# Designing a minibinder against a JAB domain protein

The target is a JAB domain-containing protein from Anaerovibrio, and the sequence used here may be just one domain of it.

Target sequence: MTLFDNYGDIEERPKLKRINTYRLKMVKEATNLYSTNTVRCPADAADIMTKFYEEADREILSVILLNVKNKVIGINEVSVGSLTASVMHPREIFKCAILGNAAAIMLAHNHPSGDTSPSREDIEITKIIKDAGKLMDIPLIDHIIIGDNQYTSLKEHGYI

The starting binder is a 90-residue miniprotein: DDDDEIFDAIDEILDAMFDLFIEEISPGSRNDDDGRDDFRANIRRLLRRVNSAIDRPENPSSDDDDDEEIDIILDILRFLKRILRKLLRR

The two are predicted to dock like this:
């Protein structure tokens, strides 16, 4: 077997699922491999986003685009740096959701400190996006905060 | 190319739609008769842009990737039309 032949013959490869990453103009920036592309519970989303944020050194707000079968059809990085309850965030989030033809969305962001306690701003932006989702008929399902080997679901903890 | 131009047009329509949405939810905005008339006029302007984009003549397509992109573009435009009509009813 030559070095070029081992590419397709390895049966022990993990069963990974493809999830696309998008930017504002719906240009596919990357395709990455994950253990699952279906979100049935907050832990599924946390597994995906923990890998998505594995090399992040700053807060990154992301939107997870979901189809009607709860499959992730894309992840879009919305902003980098400290989150704010800015009115600009609904525009960024729902543009990618509309252009990606999402049936629903989730929010995610990381805390580089590792602590997953939501800030007041995290809760405020979640309320704004939930209200915008009702208007746009693209509901916000949850908001997941990723820390060091842990996560917090705002829906599970009653914040939304 | 033509696909980039239509997505740029969709992006402009989205920006205008969200400018109107943000004005409506801003503290200090007014829902008096003048403000609601201006809002509806702007929504109707956006609806005309969407309808014009939907009615744009299309080149005959082959059975290739262009058909899928056209279908996606039309789905987005029809979605925008539905949301804009919903906003008019508020």

The site spans two helical stretches of the target, Val87 to Leu99 and Asp131 to Met136, along with neighbouring loop residues such as Asp137 and Ile138. The binder faces it with its first and third helices.

All structures and binding outcomes here come from computation, not measurement. Each trial mutates the working design, the best binder so far, and is compared with it.

## Both helices along the site

Trial 1. After mutating leucine 14 to glutamate and phenylalanine 21 to histidine, how well does the binder bind?

Prediction: probably less well than before. In the first helix, Leu14 rests against the target's Lys95, and Phe21 against its Ala132 and Leu135. The variant has no reliable modelled pose. Both mutations make a hydrophobic contact more polar, and either could be responsible.

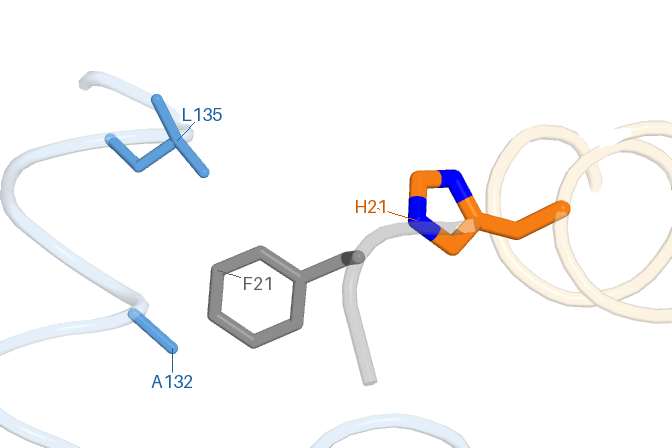
Phenylalanine 21 to histidine near target Ala132 and Leu135, laid onto the earlier pose, with the old side chain gray, the new one orange and target residues blue. Throughout, dashed lines are the polar contacts of just the one model drawn; the description keeps to bonds found in a majority of the models.

Trial 2. What is the expected effect of isoleucine 83 to methionine with lysine 86 to leucine?

Prediction: diminished binding. In the third helix, Ile83 lies against target Met136 and Asp137, while Lys86 makes a salt bridge to Asp137 and a hydrogen bond to the backbone of Lys134. Leucine can make neither bond and methionine changes the packing shape, but the variant's placement is too uncertain to show which matters.

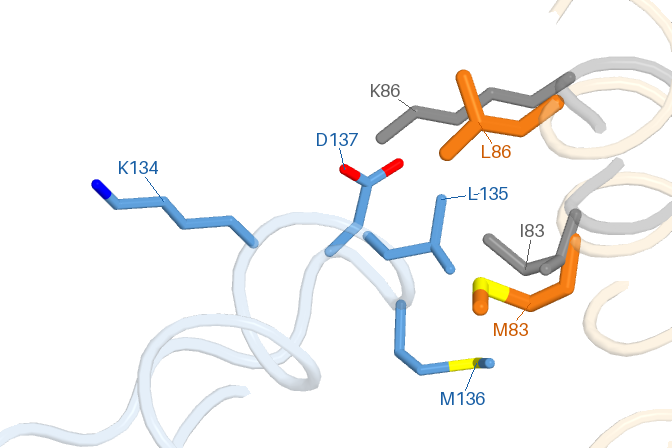
Isoleucine 83 to methionine and lysine 86 to leucine, laid onto the earlier pose beside target Lys134, Leu135, Met136 and Asp137.

Trial 3. Should affinity rise with aspartate 15 to asparagine, phenylalanine 21 to tyrosine and aspartate 75 to serine?

Prediction: yes, an increase is expected. Position 15 trades its salt bridge with target Lys95 for a hydrogen bond, and now also leans on Arg91. Tyr21 keeps the ring contact with Ala132 and Leu135, while position 75, in the third helix, has no lasting target contact before or after. The binder shifts, and its Arg90 leaves Leu135. No single mutation can take the credit, and all three enter the working design.

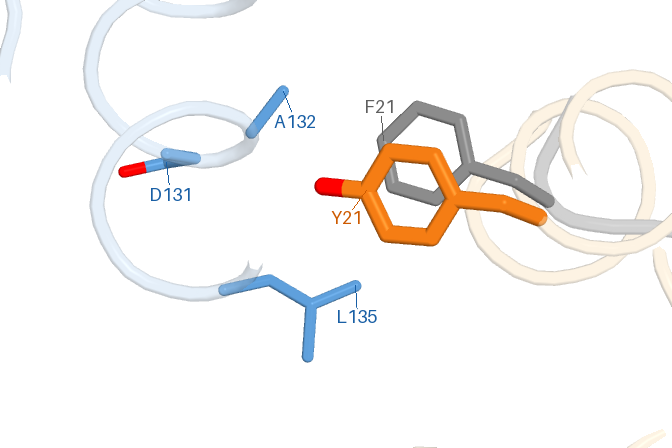
Phenylalanine 21 to tyrosine beside target Asp131, Ala132 and Leu135, with the old binder laid onto the new pose.

Trial 4. How do leucine 14 to alanine, glutamate 69 to proline and arginine 82 to proline affect affinity?

Prediction: affinity falls sharply, and no convincing complex emerges. Alanine shortens the side chain that meets target Lys95, and proline at 82 removes a salt bridge to Asp137. Glu69 has no regular target contact, but both prolines land in the third helix and may disrupt it, since proline lacks the backbone hydrogen that helical bonding uses.

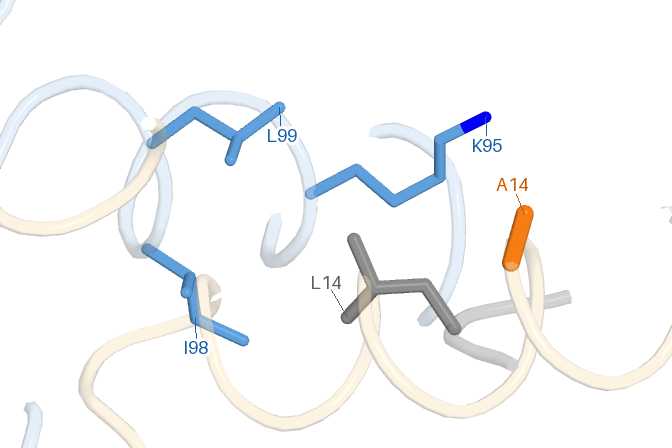
Leucine 14 to alanine, laid onto the earlier pose near target Lys95, Ile98 and Leu99.

Trial 5. What is the net effect of aspartate 4 to tryptophan, tyrosine 21 to aspartate and lysine 86 to asparagine?

Prediction: a large loss in binding, with the pose unresolved. The binder's Asp4 makes no consistent contact. Aspartate at 21 puts a charge where a ring covers target Ala132 and Leu135. Asparagine at 86 gives up the charge that pairs with Asp137 and the long chain that now lies along Leu135 and bonds to its backbone. Either of these two changes could explain the loss.

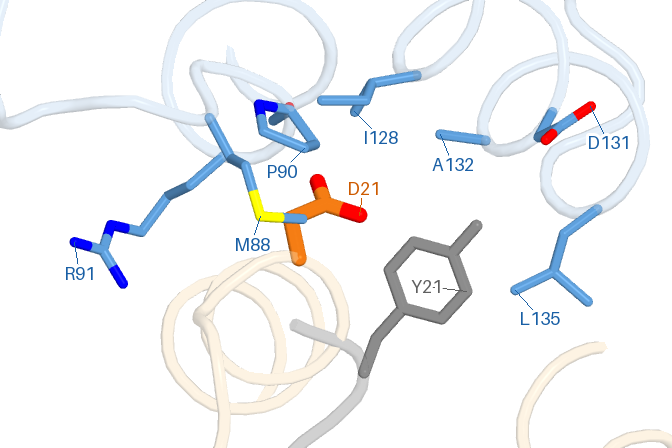
Tyrosine 21 to aspartate, laid onto the earlier pose near target Asp131, Ala132 and Leu135.

## Around the target's Arg91 to Leu99

Trial 6. How well does the binder bind after phenylalanine 7 to glutamine?

Prediction: probably less well. Phe7, early in the first helix, has no persistent contact with the target, so contacts do not explain this result or the variant's uncertain pose. The ring may support the binder's own fold.

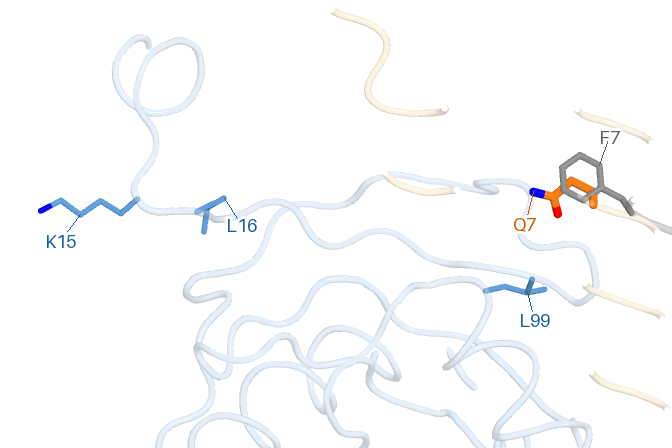
Phenylalanine 7 to glutamine, with target Lys15, Leu16 and Leu99.

Trial 7. In short, what should phenylalanine 18 to leucine do to binding?

Prediction: diminish it greatly. The binder's Phe18 nestles among target Pro90, Arg91, Phe94, Ile98 and Met136, and with leucine the complex cannot be modelled confidently. Leucine is hydrophobic too, so the size and flat face of the ring probably matter.

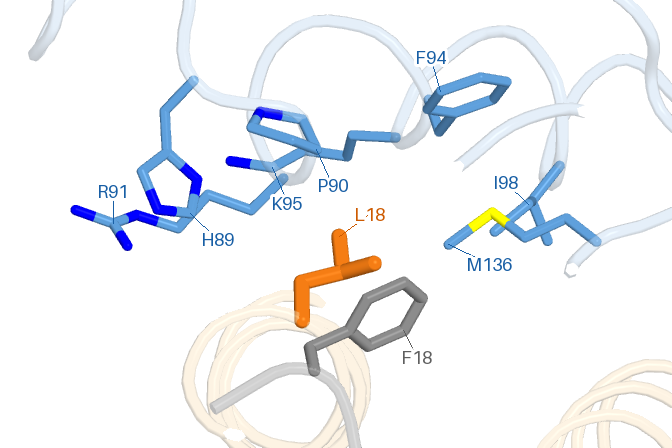
Phenylalanine 18 to leucine among target Pro90, Arg91, Phe94, Ile98 and Met136.

Trial 8. Is affinity expected to increase with isoleucine 10 to phenylalanine and isoleucine 72 to glutamine?

Prediction: no, a decrease is expected. Ile10 in the first helix only grazes target Leu99, and Ile72 in the third has no stable contact. The variant finds no clear position, and such sparse contacts do not tell us why.

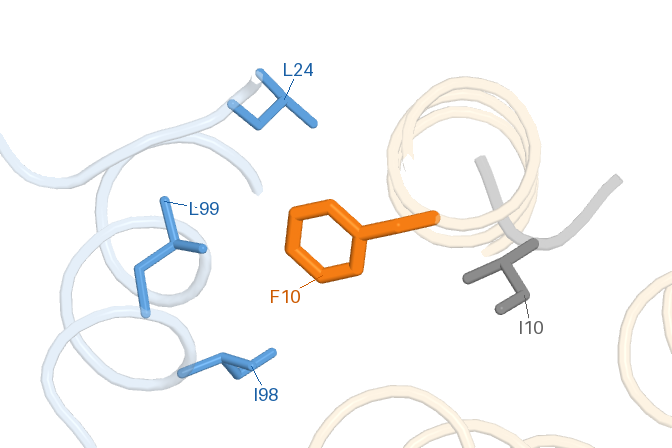
Isoleucine 10 to phenylalanine near target Leu24, Ile98 and Leu99.

Trial 9. What happens to affinity with leucine 14 to tyrosine and isoleucine 83 to valine?

Prediction: affinity increases. Where Leu14 meets only target Lys95, Tyr14 spreads across Arg91, Phe94, Lys95 and Ile98 and hydrogen bonds to the backbone of Arg91. Val83 keeps the contacts isoleucine has with Leu135 and Met136. The pose moves, and the binder's Ile76 loosens its hold on Leu99. Tyrosine suits a surface offering both nonpolar packing and a backbone partner, although its effect cannot be separated from the valine's. Both mutations are carried forward.

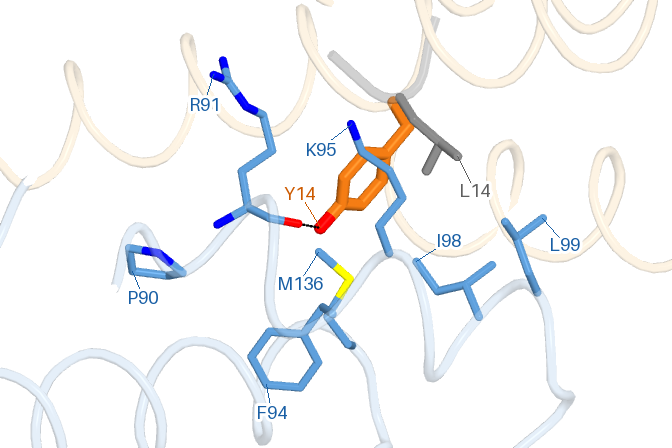
Leucine 14 to tyrosine against target Arg91, Phe94, Lys95 and Ile98.

## Around the target's Met136 and Ile98

Trial 10. What is the net effect on binding of valine 83 to methionine?

Prediction: a large net loss, with no dependable pose. The binder's Val83 sits against target Leu135 and Met136. Methionine appears here in trial 2 as well, but now it is tested alone. Since isoleucine and valine both fit, the space seems to suit a compact, branched side chain better than a long, flexible one.

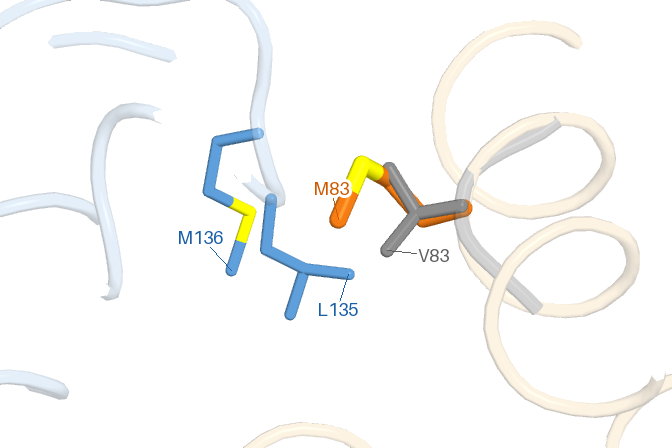
Valine 83 to methionine, laid onto the earlier pose beside target Leu135 and Met136.

Trial 11. With phenylalanine 18 changed to asparagine, how well does the binder bind?

Prediction: probably far less well. In the current pose, the ring touches target Pro90, Arg91, Phe94, Ala132 and Met136, and without it the binder has no settled placement. Asparagine is smaller and polar, so it likely leaves this largely nonpolar pocket underfilled, as leucine may.

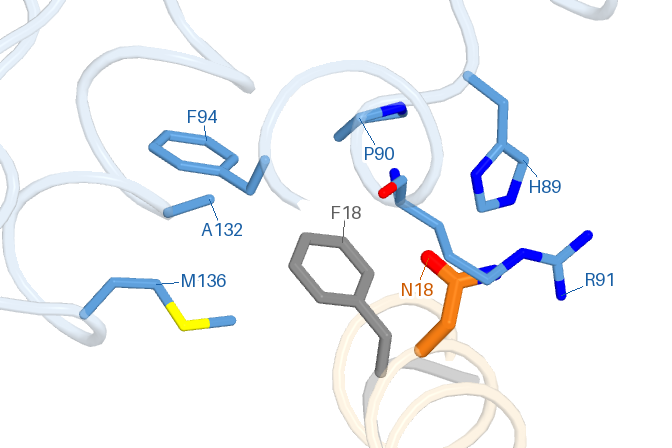
Phenylalanine 18 to asparagine, laid onto the earlier pose among target Pro90, Arg91, Phe94, Ala132 and Met136.

Trial 12. What effect should we expect from isoleucine 76 to tyrosine?

Prediction: greatly diminished binding. Ile76, in the third helix, only brushes target Ile98 and Leu99, and the variant's pose is undetermined. So light a contact hardly accounts for the loss, though the bulkier ring may crowd the target or the binder's own helices.

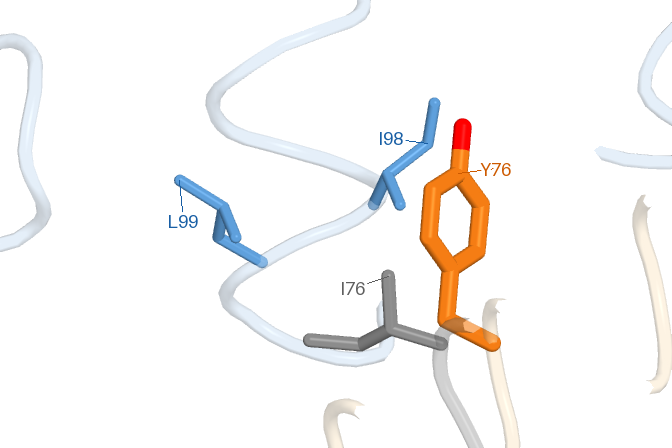
Isoleucine 76 to tyrosine, laid onto the earlier pose near target Ile98 and Leu99.

Trial 13. Should methionine 17 to tryptophan raise affinity?

Prediction: no, a steep decrease is expected. Met17, in the first helix, lies against the target's Met136, and the tryptophan variant gives no trustworthy complex. Methionine can bend to fit its neighbours, whereas a large, rigid ring system probably cannot.

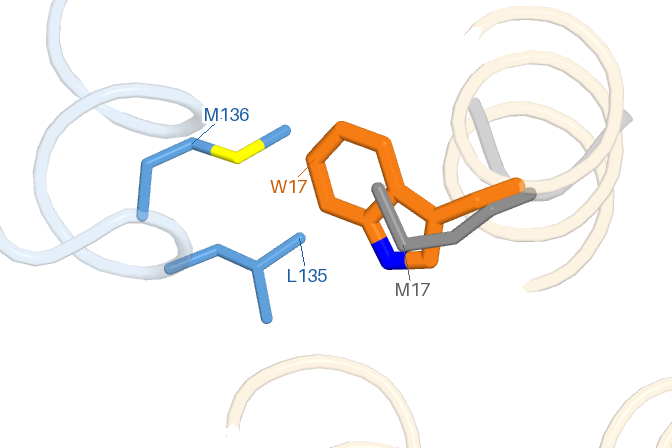
Methionine 17 to tryptophan, laid onto the earlier pose beside target Leu135 and Met136.

Trial 14. How does affinity respond to phenylalanine 7 to tyrosine, methionine 17 to leucine and isoleucine 76 to leucine?

Prediction: it drops sharply, and the pose becomes uncertain. The binder's Phe7 still has no regular target contact, Met17 meets Met136, and Ile76 skims Ile98 and Leu99. Each mutation is chemically conservative, so precise shape may matter at one or more of these positions, but we cannot tell which.

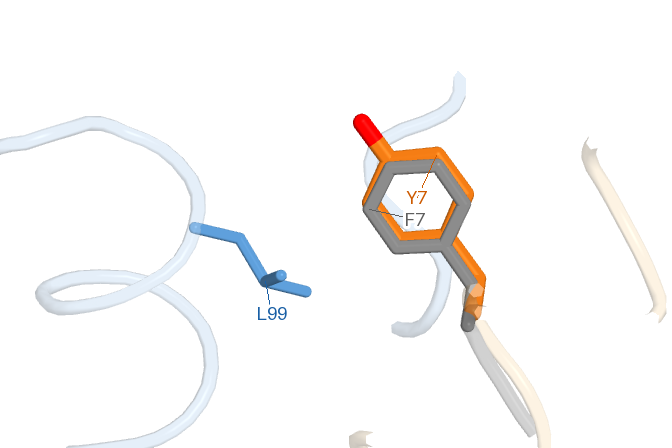
Phenylalanine 7 to tyrosine, laid onto the earlier pose with target Leu99.

Trial 15. What is the net result of phenylalanine 7 to alanine with phenylalanine 18 to tyrosine?

Prediction: a large loss in binding, without a credible pose. Tyrosine keeps the ring at 18 but adds a hydroxyl, which may not fit the pocket around target Pro90, Phe94 and Met136. Yet trial 6 shows that replacing Phe7 can cost predicted binding by itself, so the hydroxyl cannot be singled out.

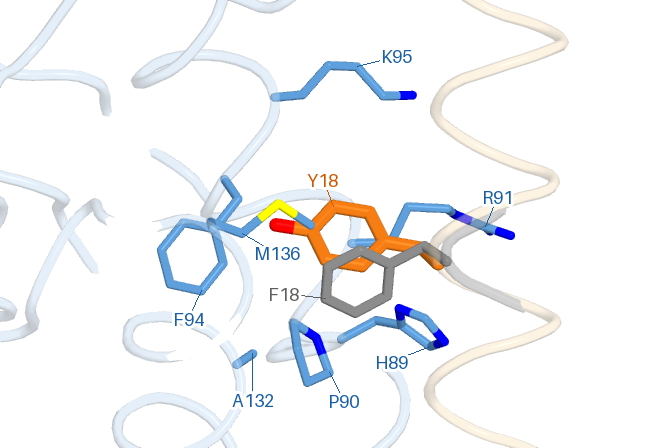
Phenylalanine 18 to tyrosine, laid onto the earlier pose among target Pro90, Arg91, Phe94 and Met136.

## The third helix from the target's Leu135 to Ile138

Trial 16. After leucine 87 to glycine, how well does the binder bind?

Prediction: probably much less well. Leu87, near the end of the third helix, covers target Leu135, and the variant cannot be placed with confidence. Glycine removes that hydrophobic side chain and tends to loosen helices, and both effects may contribute.

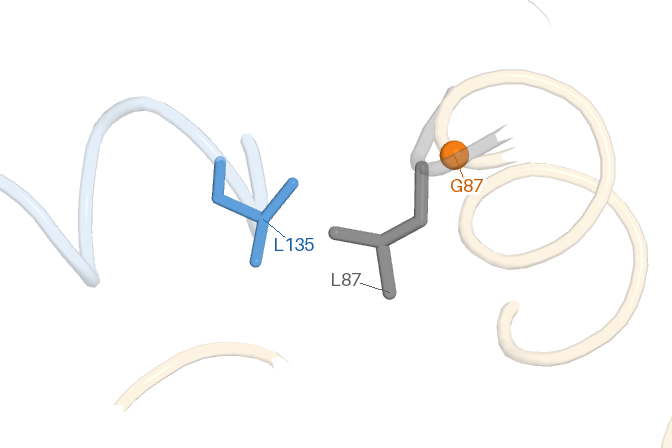
Leucine 87 to glycine, laid onto the earlier pose beside target Leu135.

Trial 17. Briefly, what is phenylalanine 79 to arginine expected to do?

Prediction: enhance binding. The binder's Phe79 rests on target Ile98, Met136 and Ile138. Arg79 still lies against both isoleucines and adds hydrogen bonds to the backbone of Met136 and Asp137. Its long stem seems to preserve the packing while its tip satisfies backbone oxygens that phenylalanine cannot bond to.

Elsewhere, the binder's Ile22 reaches target Val87, and its Ser75 hydrogen bonds to Asn101. Asn15 exchanges its packing on target Arg91 for a backbone hydrogen bond, and Phe18 loses contact with Phe94. Arg79 joins the working design.

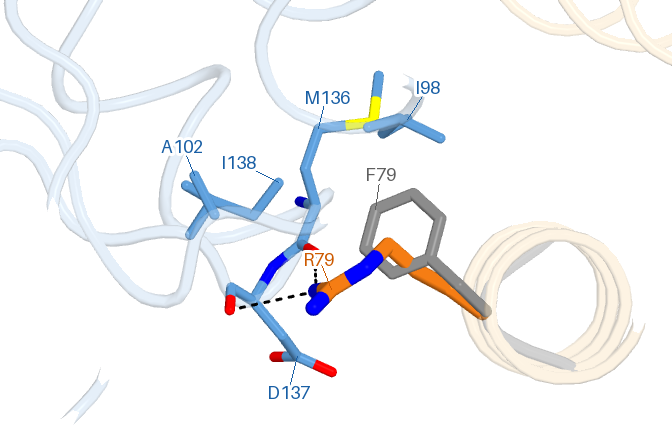
Phenylalanine 79 to arginine beside target Ile98, Met136, Asp137 and Ile138, with the old binder laid onto the new pose.

## What this target wants from a binder

The best design overall comes from trial 17 and carries Tyr14, Asn15, Tyr21, Ser75, Arg79 and Val83. Its interface is modelled with confidence, and it is predicted to bind far better than the starting design.

Final sequence: DDDDEIFDAIDEIYNAMFDLYIEEISPGSRNDDDGRDDFRANIRRLLRRVNSAIDRPENPSSDDDDDEEIDIILSILRRLKRVLRKLLRR

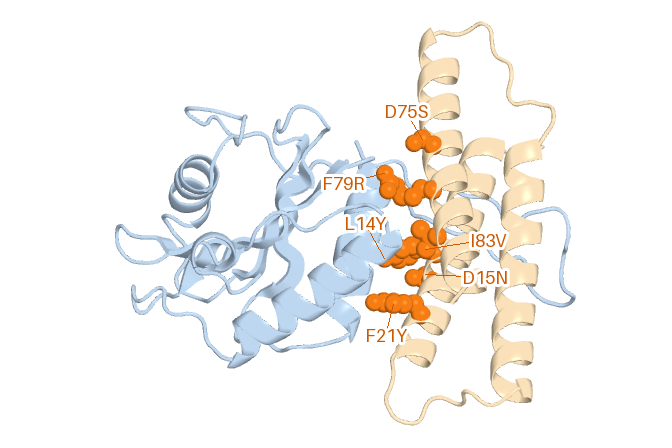
The whole final complex, with the target pale blue, the binder pale orange and side chains that differ from the start as orange spheres.

On the binder's first helix, the predictions favor phenylalanine at 18 against target Pro90, Arg91 and Met136, with flexible methionine at 17 beside it. The best design has tyrosine at 14 across target Arg91 to Ile98, and another at 21 over Ala132 and Leu135. Around these, its Asp11 and Asp19 pair with target Lys95 and Arg91, and its Asn15 hydrogen bonds to both.

On the third helix, the predictions favor isoleucine at 76 by target Ile98 and Leu99, a compact branched residue at 83, and leucine at 87 on Leu135. Long basic side chains suit the edge of the target loop, where the binder's Arg79 and Lys86 combine packing with backbone hydrogen bonds and Lys86 also pairs with Asp137.

The predictions argue against smaller residues at binder position 18, bulky rings at 17 or 76, methionine at 83, glycine at 87 and glutamine at 7, even though that position makes no lasting target contact. Less certainly, because they are tested only in combination, they also discourage helix prolines, acidic residues at 14 or 21, and removing the charge at 86.